The target is a thioredoxin from Sporolactobacillus, a member of a family of small redox proteins. Its binding site combines a strand, a helix and nearby loops, and the binder is a 124-residue nanobody.

The target sequence: MKAIESVEEFQKVISGPKTVIIKFETTWCPDCKRLNMYVDDIVKDFKFEWFSADRDKFPDLGKDYQVLGIPSLLAFKNGKKTAHLRADDQSPEEIRDYLKTIDA

The starting nanobody: QVQLVESGGSLVQPGGSLRLSCAASGRTSSVYTMGWFRQAPGKEREFVAAIHLYKGSTNYADSAKGRFTLSRDNTKNTVYLQMNSLKPDDTAVYYCAASIDYNIGTRERYYDYWGQGTQVTVSS

Folding the sequences together gives this model.
């Protein structure tokens, strides 16, 4: 999963016509570490573009998109947030159920 | 854009019952949560109850537990709040709200769309 390296890159990747999933996280977060243990299997099963964004590195992005907890999985299409999951207390099955509701 | 239209607010006696409806229209495919908030005169708007439109799970404020039941009809994009054993303290404008967040939130900032409100008055 590619990490977002700038706000300009973030704006570019969310602006496309295909759905992008942004995983907001931090390096210190235990819930983020737990998700990362199985997220690659989830990514393989869903035809989205996937990126990660460090909320500490990009605090204004977290604020602008209401990322109040980490990890969070936000869907974007055509520059707009279309779905939001706070994933800190979600099972792999619940995360898969959420992703099934999102249009590619 | 999603539009929400509430109905069913009325004057009712203490101990009585009332059913509120909220119909959603527009781009409803990304609406995951619908619920009810209420605002009594001079008070902040507070959470009452919400339902997940995909899972059917519900969350109720303590003041609503045991007396209010939230249900859905996904074929009509409509949720219902059945209110029983009504008390004068339940008097408020009831607002329907909807969210693109998959988690049920209990704070108004988690909700993206709001209805106009329907008045419920519990008085003898």
């Amino acid at each position: 999963m590619k990490a977002i390296e700038s706000v300009e890159e973030f704006q570019k990747v969310i602006s496309g016509p295909k759905t992008v999933i942004i995983k907001f996280e931090t390096t210190w977060c235990p819930d983020c570490k737990r998700l990362n243990m199985y997220v690659d299997d989830i990514v393989k099963d869903f035809k989205f573009e996937w990126f990660s964004a460090d909320r500490d590195k990009f605090p204004d992005l977290g604020k602008d998109y209401q990322v109040l907890g980490i990890p969070s999985l936000l869907a974007f299409k055509n520059g707009k947030k279309t779905a939001h999951l706070r994933a800190d207390d979600q099972s792999p099955e619940e995360i898969r159920d959420y992703l099934k509701t999102i249009d590619a | 854009q999603v539009q929400l239209v509430e109905s069913g607010g009325s004057l009712v006696q203490p101990g009585g019952s009332l059913r509120l409806s909220c119909a959603a229209s527009g781009r409803t495919s990304s609406v995951y949560t619908m619920g009810w908030f209420r605002q009594a005169p001079g008070k902040e708007r507070e959470f009452v109850a919400a339902i997940h439109l995909y899972k059917g799970s519900t969350n109720y404020a303590d003041s609503a537990k045991g007396r209010f039941t939230l249900s859905r009809d996904n074929t009509k994009n409509t949720v219902y709040l059945q209110m029983n054993s009504l008390k004068p303290d339940d008097t408020a404008v009831y607002y329907c709200a909807a969210s693109i967040d998959y988690n049920i939130g209990t704070r108004e900032r988690y909700y993206d769309y709001w209805g106009q409100g329907t008045q419920v008055t519990v008085s003898s």

Residues are numbered sequentially along each chain, not by an antibody scheme. The nanobody's CDR3 loop lies along the target strand from K81 to R86 and reaches the target's L68, while CDR1 and CDR2 meet the helix at the target's T101. All mutations are in the nanobody, and the starting design is the first lead. Every structure and binding effect here is computed, not measured.

## Round 1: position 101

The nanobody's D101, in CDR3, rests against the target's H84. Would D to Y at position 101 let it outcompete the starting design?

Yes, the prediction is that it would, and the variant becomes the current lead. Y101 touches the same histidine, so the gain may come from a broad ring with a polar tip fitting there better than a short acid.

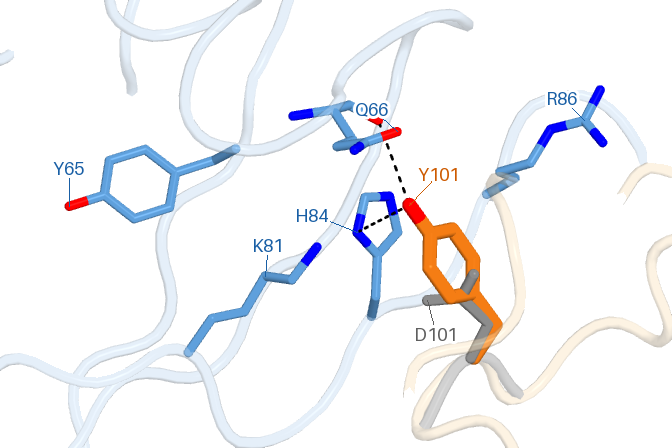
D to Y at position 101 near the target's H84, with the old side chain in gray, the new one in orange and target residues in blue. Here and below, any dashes link polar atoms that lie close in one sampled model; only those that persist from model to model count as bonds in the text.

## Round 2: position 102

Next door, Y102 hydrogen-bonds backbone to backbone with the target's H84 and packs against its L85 and Y98. If a variant with Y to L at position 102 were built, would it beat the current lead?

Probably not; it is predicted to fall far short. No reliable binding pose emerges. Leucine has the same backbone groups to offer, so the likely problem is losing the ring that sits between the target's strand and helix.

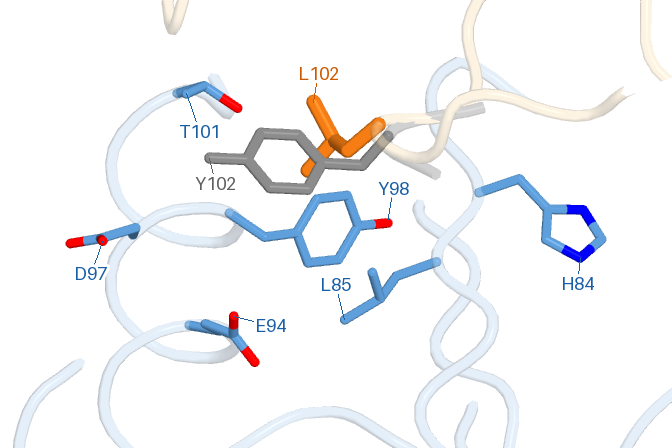
Y to L at position 102, laid onto the lead's pose near the target's H84, L85 and Y98.

## Round 3: positions 107, 109 and 110

Three CDR3 mutations come together: R to T at position 107, R to Y at position 109 and Y to E at position 110. R107 has no lasting target contact, while R109 and Y110 both lean on the target's L68. Does the set sacrifice binding strength?

No, predicted strength improves, and all three are carried forward. Y109 covers the target's Q66 and L68, E110 forms a salt bridge with its R86, and T107 stays out of contact. Shedding positive charge and adding an acid plausibly suits the neighborhood of R86, though no single mutation can take the credit.

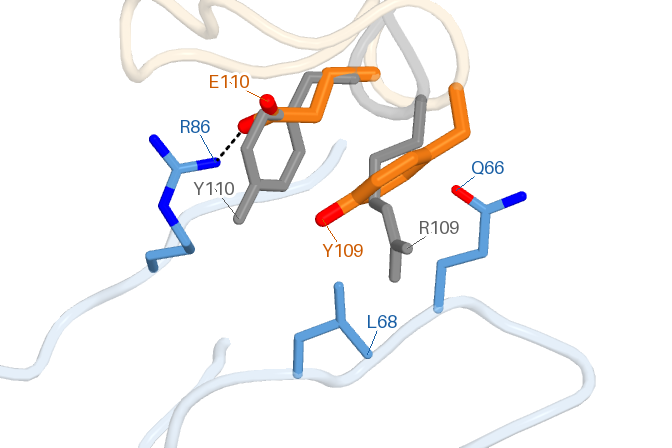
R to Y at position 109 and Y to E at position 110, with the target's Q66, L68 and R86.

## Round 4: positions 30 and 32

In CDR1, S30 only grazes the target's T82, while Y32 contacts its A83, Y98 and T101, hydrogen-bonding to the last. Would S to L at position 30 plus Y to R at position 32 outcompete the current lead?

Yes, in the model it would, so the pair joins the lead. L30 packs against T82. R32 keeps the A83 contact and T101 bond, and also hydrogen-bonds to the target backbone at T82 and T101. Elsewhere, the nanobody's K55 gains a salt bridge to the target's E94, and its Y102 reaches the target's D97 and T101. Arginine's long reach and multiple donors may help seat the nanobody against the helix, but the leucine could contribute too.

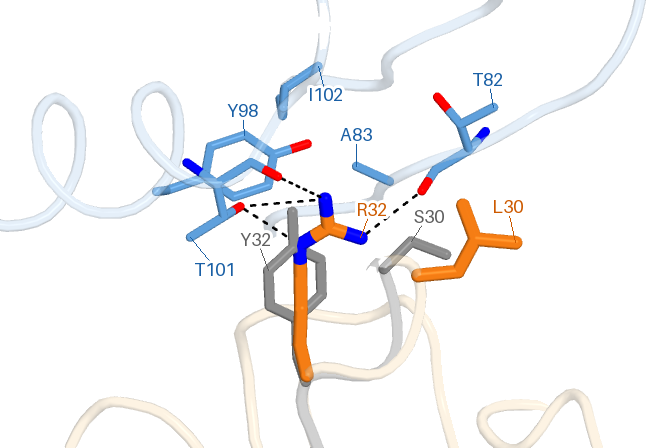
S to L at position 30 and Y to R at position 32, with the target's T82, A83 and T101.

## Round 5: positions 32, 101 and 109

This round makes R to Y at position 32, Y to D at position 101 and Y to E at position 109. R32 links the target's T82, A83 and T101, Y101 sits on its H84, and Y109 covers its Q66 and L68. Would this variant, once built, bind better than the current lead?

Probably not; it is expected to be much weaker. Y32 touches A83, Y98 and T101 without the backbone bonds, D101 stays on H84, and E109 merely brushes Q66. The nanobody's K55 bridge goes, as do its Y102 contacts with the target's D97 and T101. Several losses probably add up.

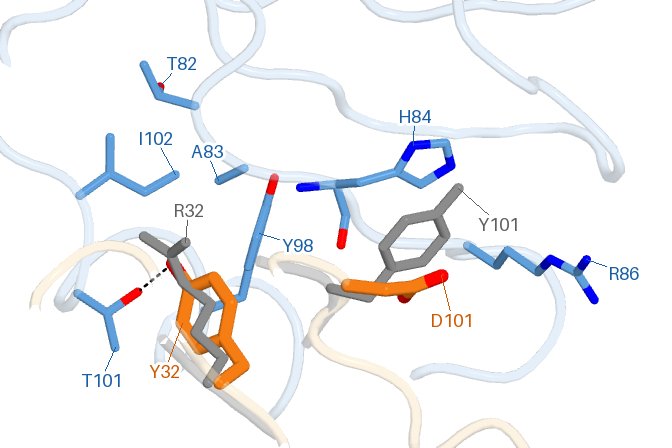
R to Y at position 32 and Y to D at position 101, with the target's T82, H84 and T101.

## Round 6: position 102

Y102 now touches the target's L85, D97, Y98 and T101, besides its backbone bond to H84. Does Y to E at position 102 cost binding strength?

Yes, the predicted cost is large, and the model finds no convincing pose. Glutamate would put a charge into a partly greasy spot beside the acidic D97. Since leucine also fares badly, the common cause is probably the missing tyrosine ring.

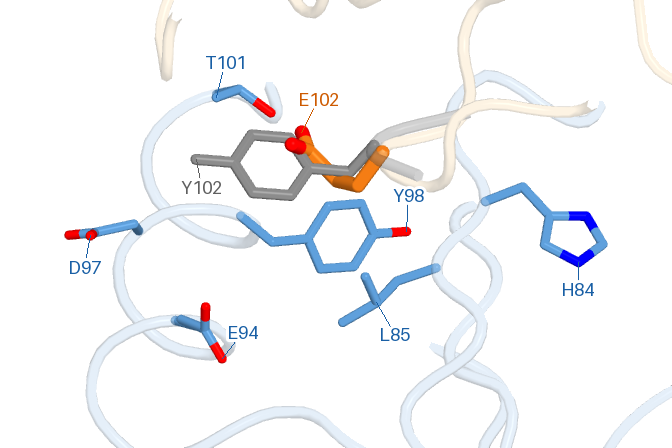
Y to E at position 102, laid onto the lead's pose near the target's L85, D97 and Y98.

## Round 7: positions 100 and 103

I100 lies along the target's K81, T82 and A83 and pairs its backbone with H84. N103 rests on the target's R86 and hydrogen-bonds to its backbone. Could I to Y at position 100 with N to D at position 103 outcompete the current lead?

No, it is predicted to lose by a wide margin, with no dependable pose. Tyrosine may be too bulky against the strand, and aspartate lacks asparagine's side-chain hydrogen-bond donor. Either or both could be responsible.

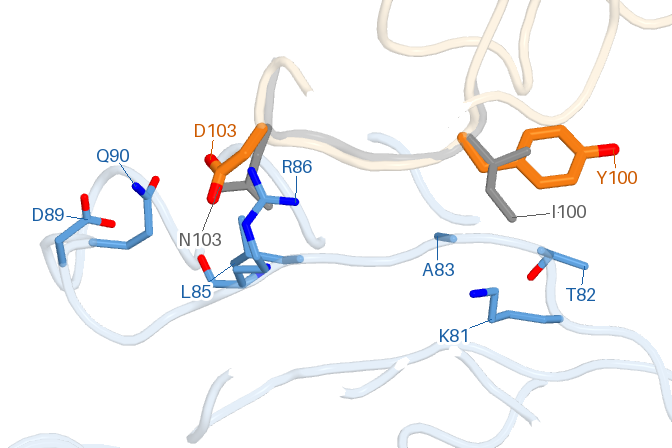
I to Y at position 100 and N to D at position 103, laid onto the lead's pose near the target's K81, T82, A83 and R86.

## Round 8: position 101

Y101 sits against the target's H84. Assuming Y to D at position 101 were made on its own, would it beat the current lead?

Probably not; the model has it falling short. D101 still touches H84, but the nanobody loses its links from K55 to the target's E94, Y102 to D97, and Y109 to Q66. This agrees with round 1 and suggests that the tyrosine helps position the wider interface.

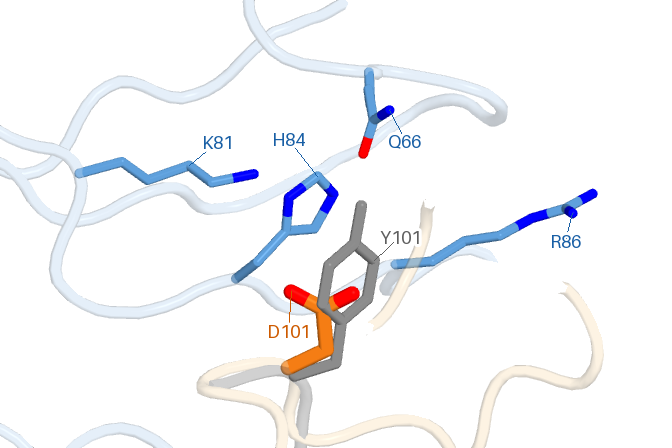
Y to D at position 101, with the target's Q66, K81, H84 and R86.

## Round 9: positions 30, 55 and 100

The mutations are L to V at position 30, K to S at position 55 and I to D at position 100. L30 contacts the target's T82, K55 in CDR2 pairs with its E94, and I100 lines its strand from K81 to H84. Is binding strength sacrificed?

Yes, the computed drop is steep. V30 hardly reaches T82, and S55 has no stable partner. D100 keeps the H84 backbone bond and gains a salt bridge with K81, and Y101 bonds to the target's Q66 backbone. However, D100 gives up isoleucine's packing, and the nanobody's R32 and Y102 also shed contacts. The new polar links apparently cannot repay the combined losses.

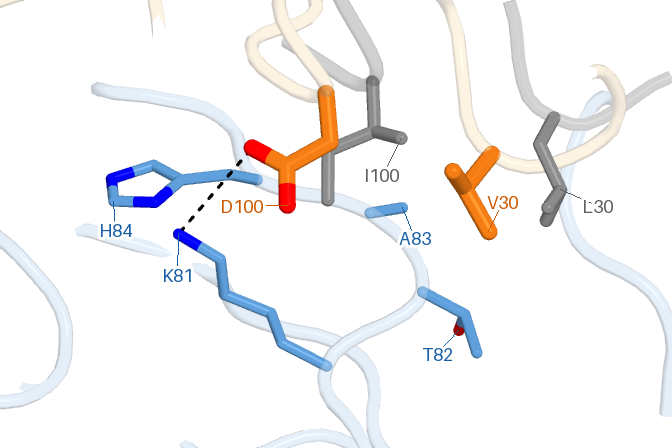
L to V at position 30 and I to D at position 100, with the target's K81, T82, A83 and H84.

## Round 10: position 101

Y to F at position 101 removes only the hydroxyl from the ring that rests on the target's H84. Would this variant outcompete the current lead?

No, it is predicted to lose. F101 still meets H84. The nanobody gains a backbone hydrogen bond from Y109 to the target's Q66 and a contact from E110 to L68, while Y102 loses the target's D97. The hydroxyl seems to matter, although the contacts do not show why.

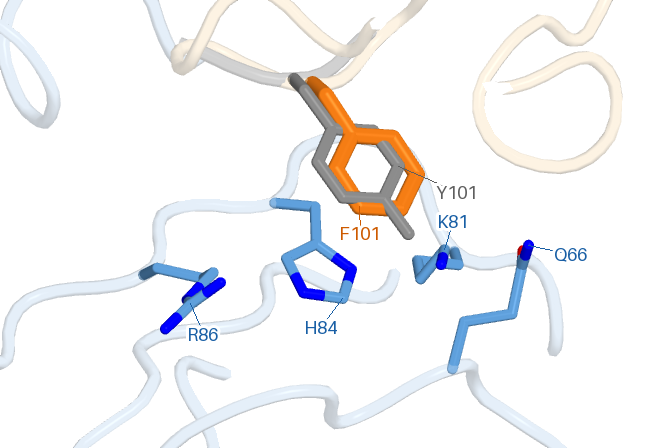
Y to F at position 101, with the target's Q66, K81, H84 and R86.

## Round 11: positions 32 and 106

R32 hydrogen-bonds to the target's T82 and T101, whereas T106 in CDR3 has no regular partner. If built, would a variant with R to F at position 32 and T to V at position 106 top the current lead?

Probably not; it is modelled as far weaker. F32 packs against the target's A83, Y98 and T101 but cannot form arginine's hydrogen bonds, and V106 makes no lasting contact. The nanobody again loses its K55 bridge and its Y102 contacts with D97 and T101. Position 32 is the likelier cause, though valine could alter the CDR3 loop.

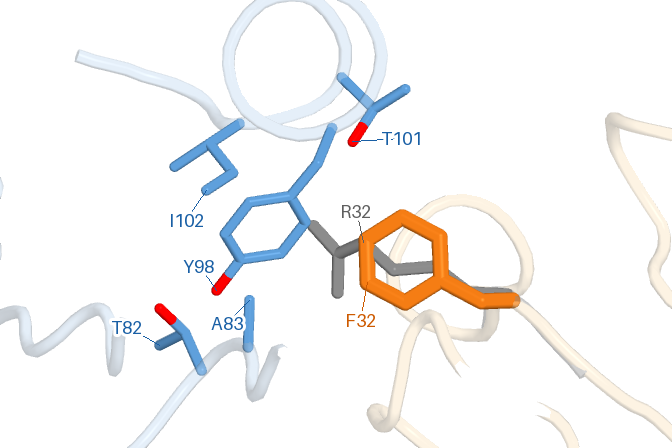
R to F at position 32, with the target's T82, A83, Y98 and T101.

## Round 12: positions 55, 101 and 104

Here the mutations are K to E at position 55, Y to L at position 101 and I to N at position 104. K55 pairs with the target's E94, Y101 touches its H84, and I104 skims its R86. Do they give up binding strength?

Yes, a great deal in the prediction, and no trustworthy pose remains. E55 would face another acid, and L101 lacks the tyrosine favored in earlier rounds. Both are plausible causes, and an effect of N104 cannot be excluded.

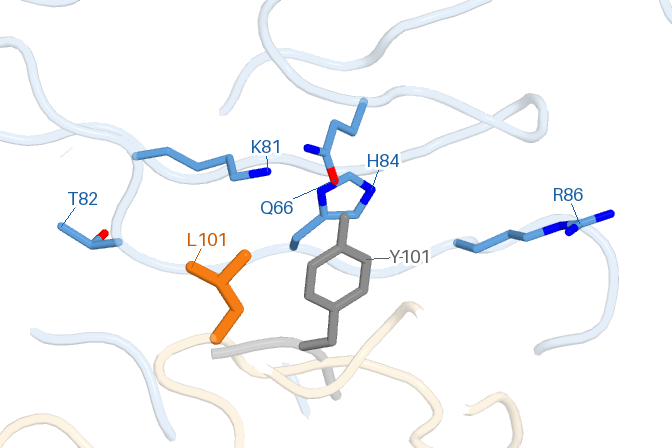
Y to L at position 101, with the target's Q66, K81, H84 and R86.

## Round 13: position 103

N103 lies against the target's R86 and bonds to its backbone. Would N to H at position 103 outcompete the current lead?

No, it is expected to lose heavily. H103 holds no consistent target contact. The nanobody's Y101 gains a hydrogen bond to the target's K81, but the salt bridges from K55 to E94 and from E110 to R86 disappear. The bulkier ring probably cannot reproduce the small amide's fit against the strand.

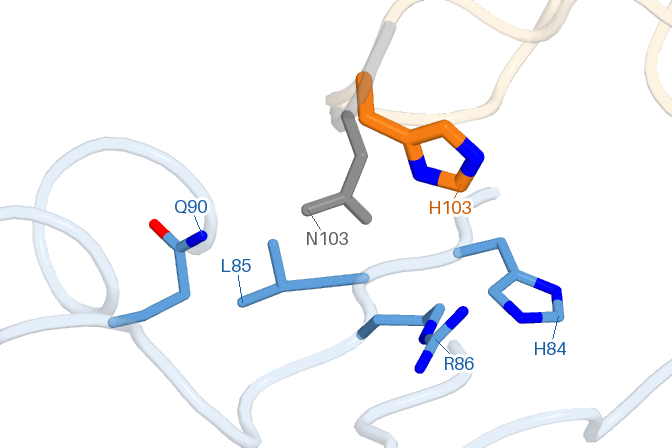
N to H at position 103, with the target's H84, L85, R86 and Q90.

## Round 14: positions 32 and 109

R32 bonds to the target backbone at T82 and T101, and Y109 covers the target's Q66 and L68. Assuming R to Y at position 32 and Y to F at position 109 were combined, would the result beat the current lead?

Probably not; predicted binding is weaker. F109 keeps both contacts. Y32 touches A83 and hydrogen-bonds to T101, but the backbone bonds vanish, along with the nanobody's K55 bridge and its Y102 contacts with D97 and T101. That points toward the missing arginine without isolating it.

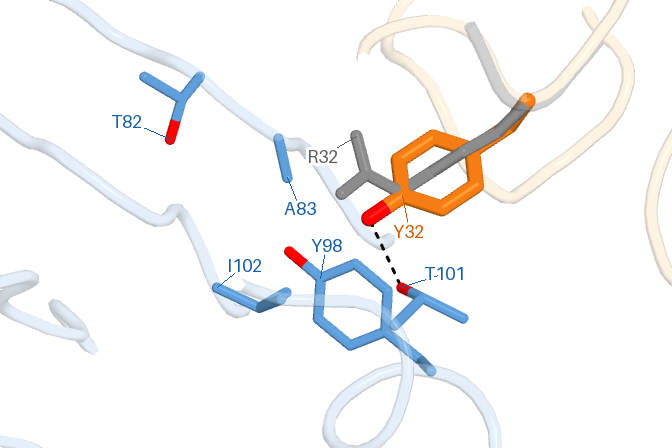
R to Y at position 32, with the target's T82, A83 and T101.

## Round 15: positions 32, 103 and 109

This variant has R to E at position 32, N to D at position 103 and Y to F at position 109. R32 and N103 bond to the target backbone, at T82 and T101 and at R86 respectively, while Y109 meets its Q66 and L68. Does binding strength suffer?

Yes, severely according to the model, which settles on no clear pose. Both acids replace side chains that can donate hydrogen bonds to backbone oxygens. They are likelier causes than F109, which keeps its contacts in round 14.

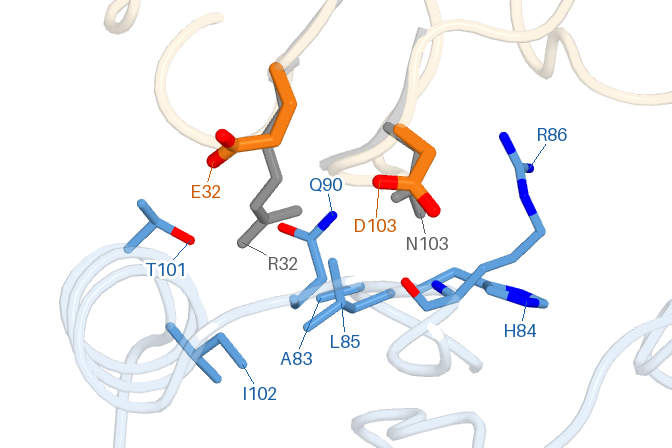
R to E at position 32 and N to D at position 103, laid onto the lead's pose near the target's A83, R86 and T101.

## Round 16: positions 32 and 54

R32 spans the target's T82, A83 and T101, and Y54 in CDR2 also leans on that T101. Would R to S at position 32 with Y to H at position 54 outcompete the current lead?

No, the prediction has it losing. H54 keeps its contact, but S32 scarcely reaches T101. The nanobody's Y101 gains a hydrogen bond to the target's Q66, while its K55 bridge and its Y102 contacts with D97 and T101 drop away. Serine is probably too short to span the gap, though histidine may share the blame.

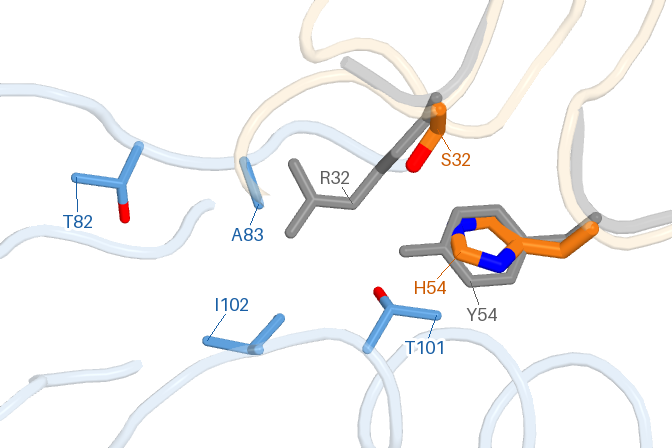
R to S at position 32 and Y to H at position 54, with the target's T82, A83 and T101.

## Round 17: positions 104 and 109

I104 makes only glancing contact with the target's R86, and Y109 lies over its Q66 and L68. If built, would I to L at position 104 with Y to H at position 109 beat the current lead?

Probably not; it is predicted to be far weaker and has no reliable pose. Histidine may cover L68 less well, and leucine may change the shape of CDR3, but the contacts do not explain so large a drop.

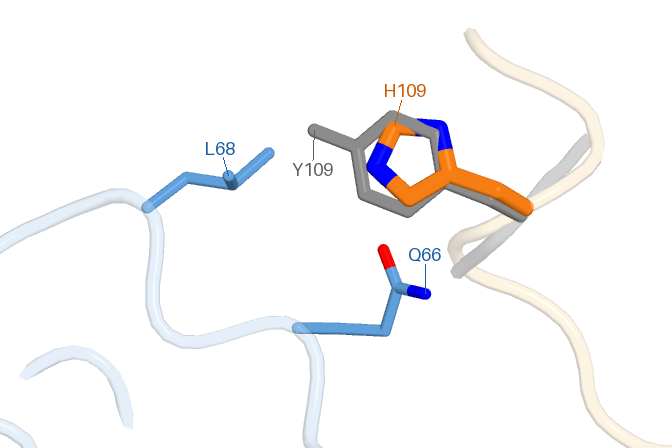
Y to H at position 109, laid onto the lead's pose near the target's Q66 and L68.

## What this target wants

The best design is the lead from round 4, which carries the mutations from rounds 1, 3 and 4. It has a confidently modelled interface and is predicted to bind far better than the starting nanobody.

Its sequence: QVQLVESGGSLVQPGGSLRLSCAASGRTSLVRTMGWFRQAPGKEREFVAAIHLYKGSTNYADSAKGRFTLSRDNTKNTVYLQMNSLKPDDTAVYYCAASIYYNIGTTEYEYDYWGQGTQVTVSS

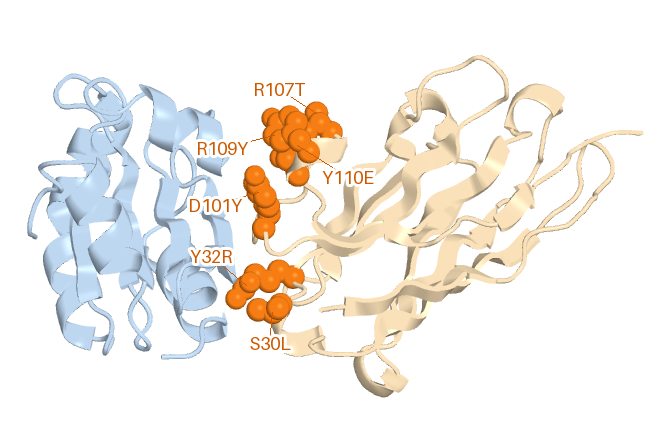
The final complex, with the target in pale blue, the nanobody in pale orange and side chains that differ from the start as orange spheres.

The predictions favor a CDR3 that pairs backbone to backbone with the target's H84 through nanobody positions 100 and 102. The clearest side-chain preferences, each tested alone, are tyrosine at 101 against H84, tyrosine at 102 between strand and helix, and the small amide of asparagine at 103 beside the R86 backbone.

The other preferences come from combined mutations and are less certain. The models favor a long hydrogen-bond donor, arginine, at position 32, and hydrophobic packing along the target strand from L30 and I100. They also favor tyrosine at 109 over the target's Q66 and L68, with complementary charges at the edges: K55 for the target's E94 and E110 for its R86.

The predictions argue against replacing the tyrosines at 101 and 102, enlarging N103, or placing acids at 32, 55 or 100 through 103. They also caution against trading packing for a new salt bridge, since a variant can gain a contact and still be weaker overall in the model.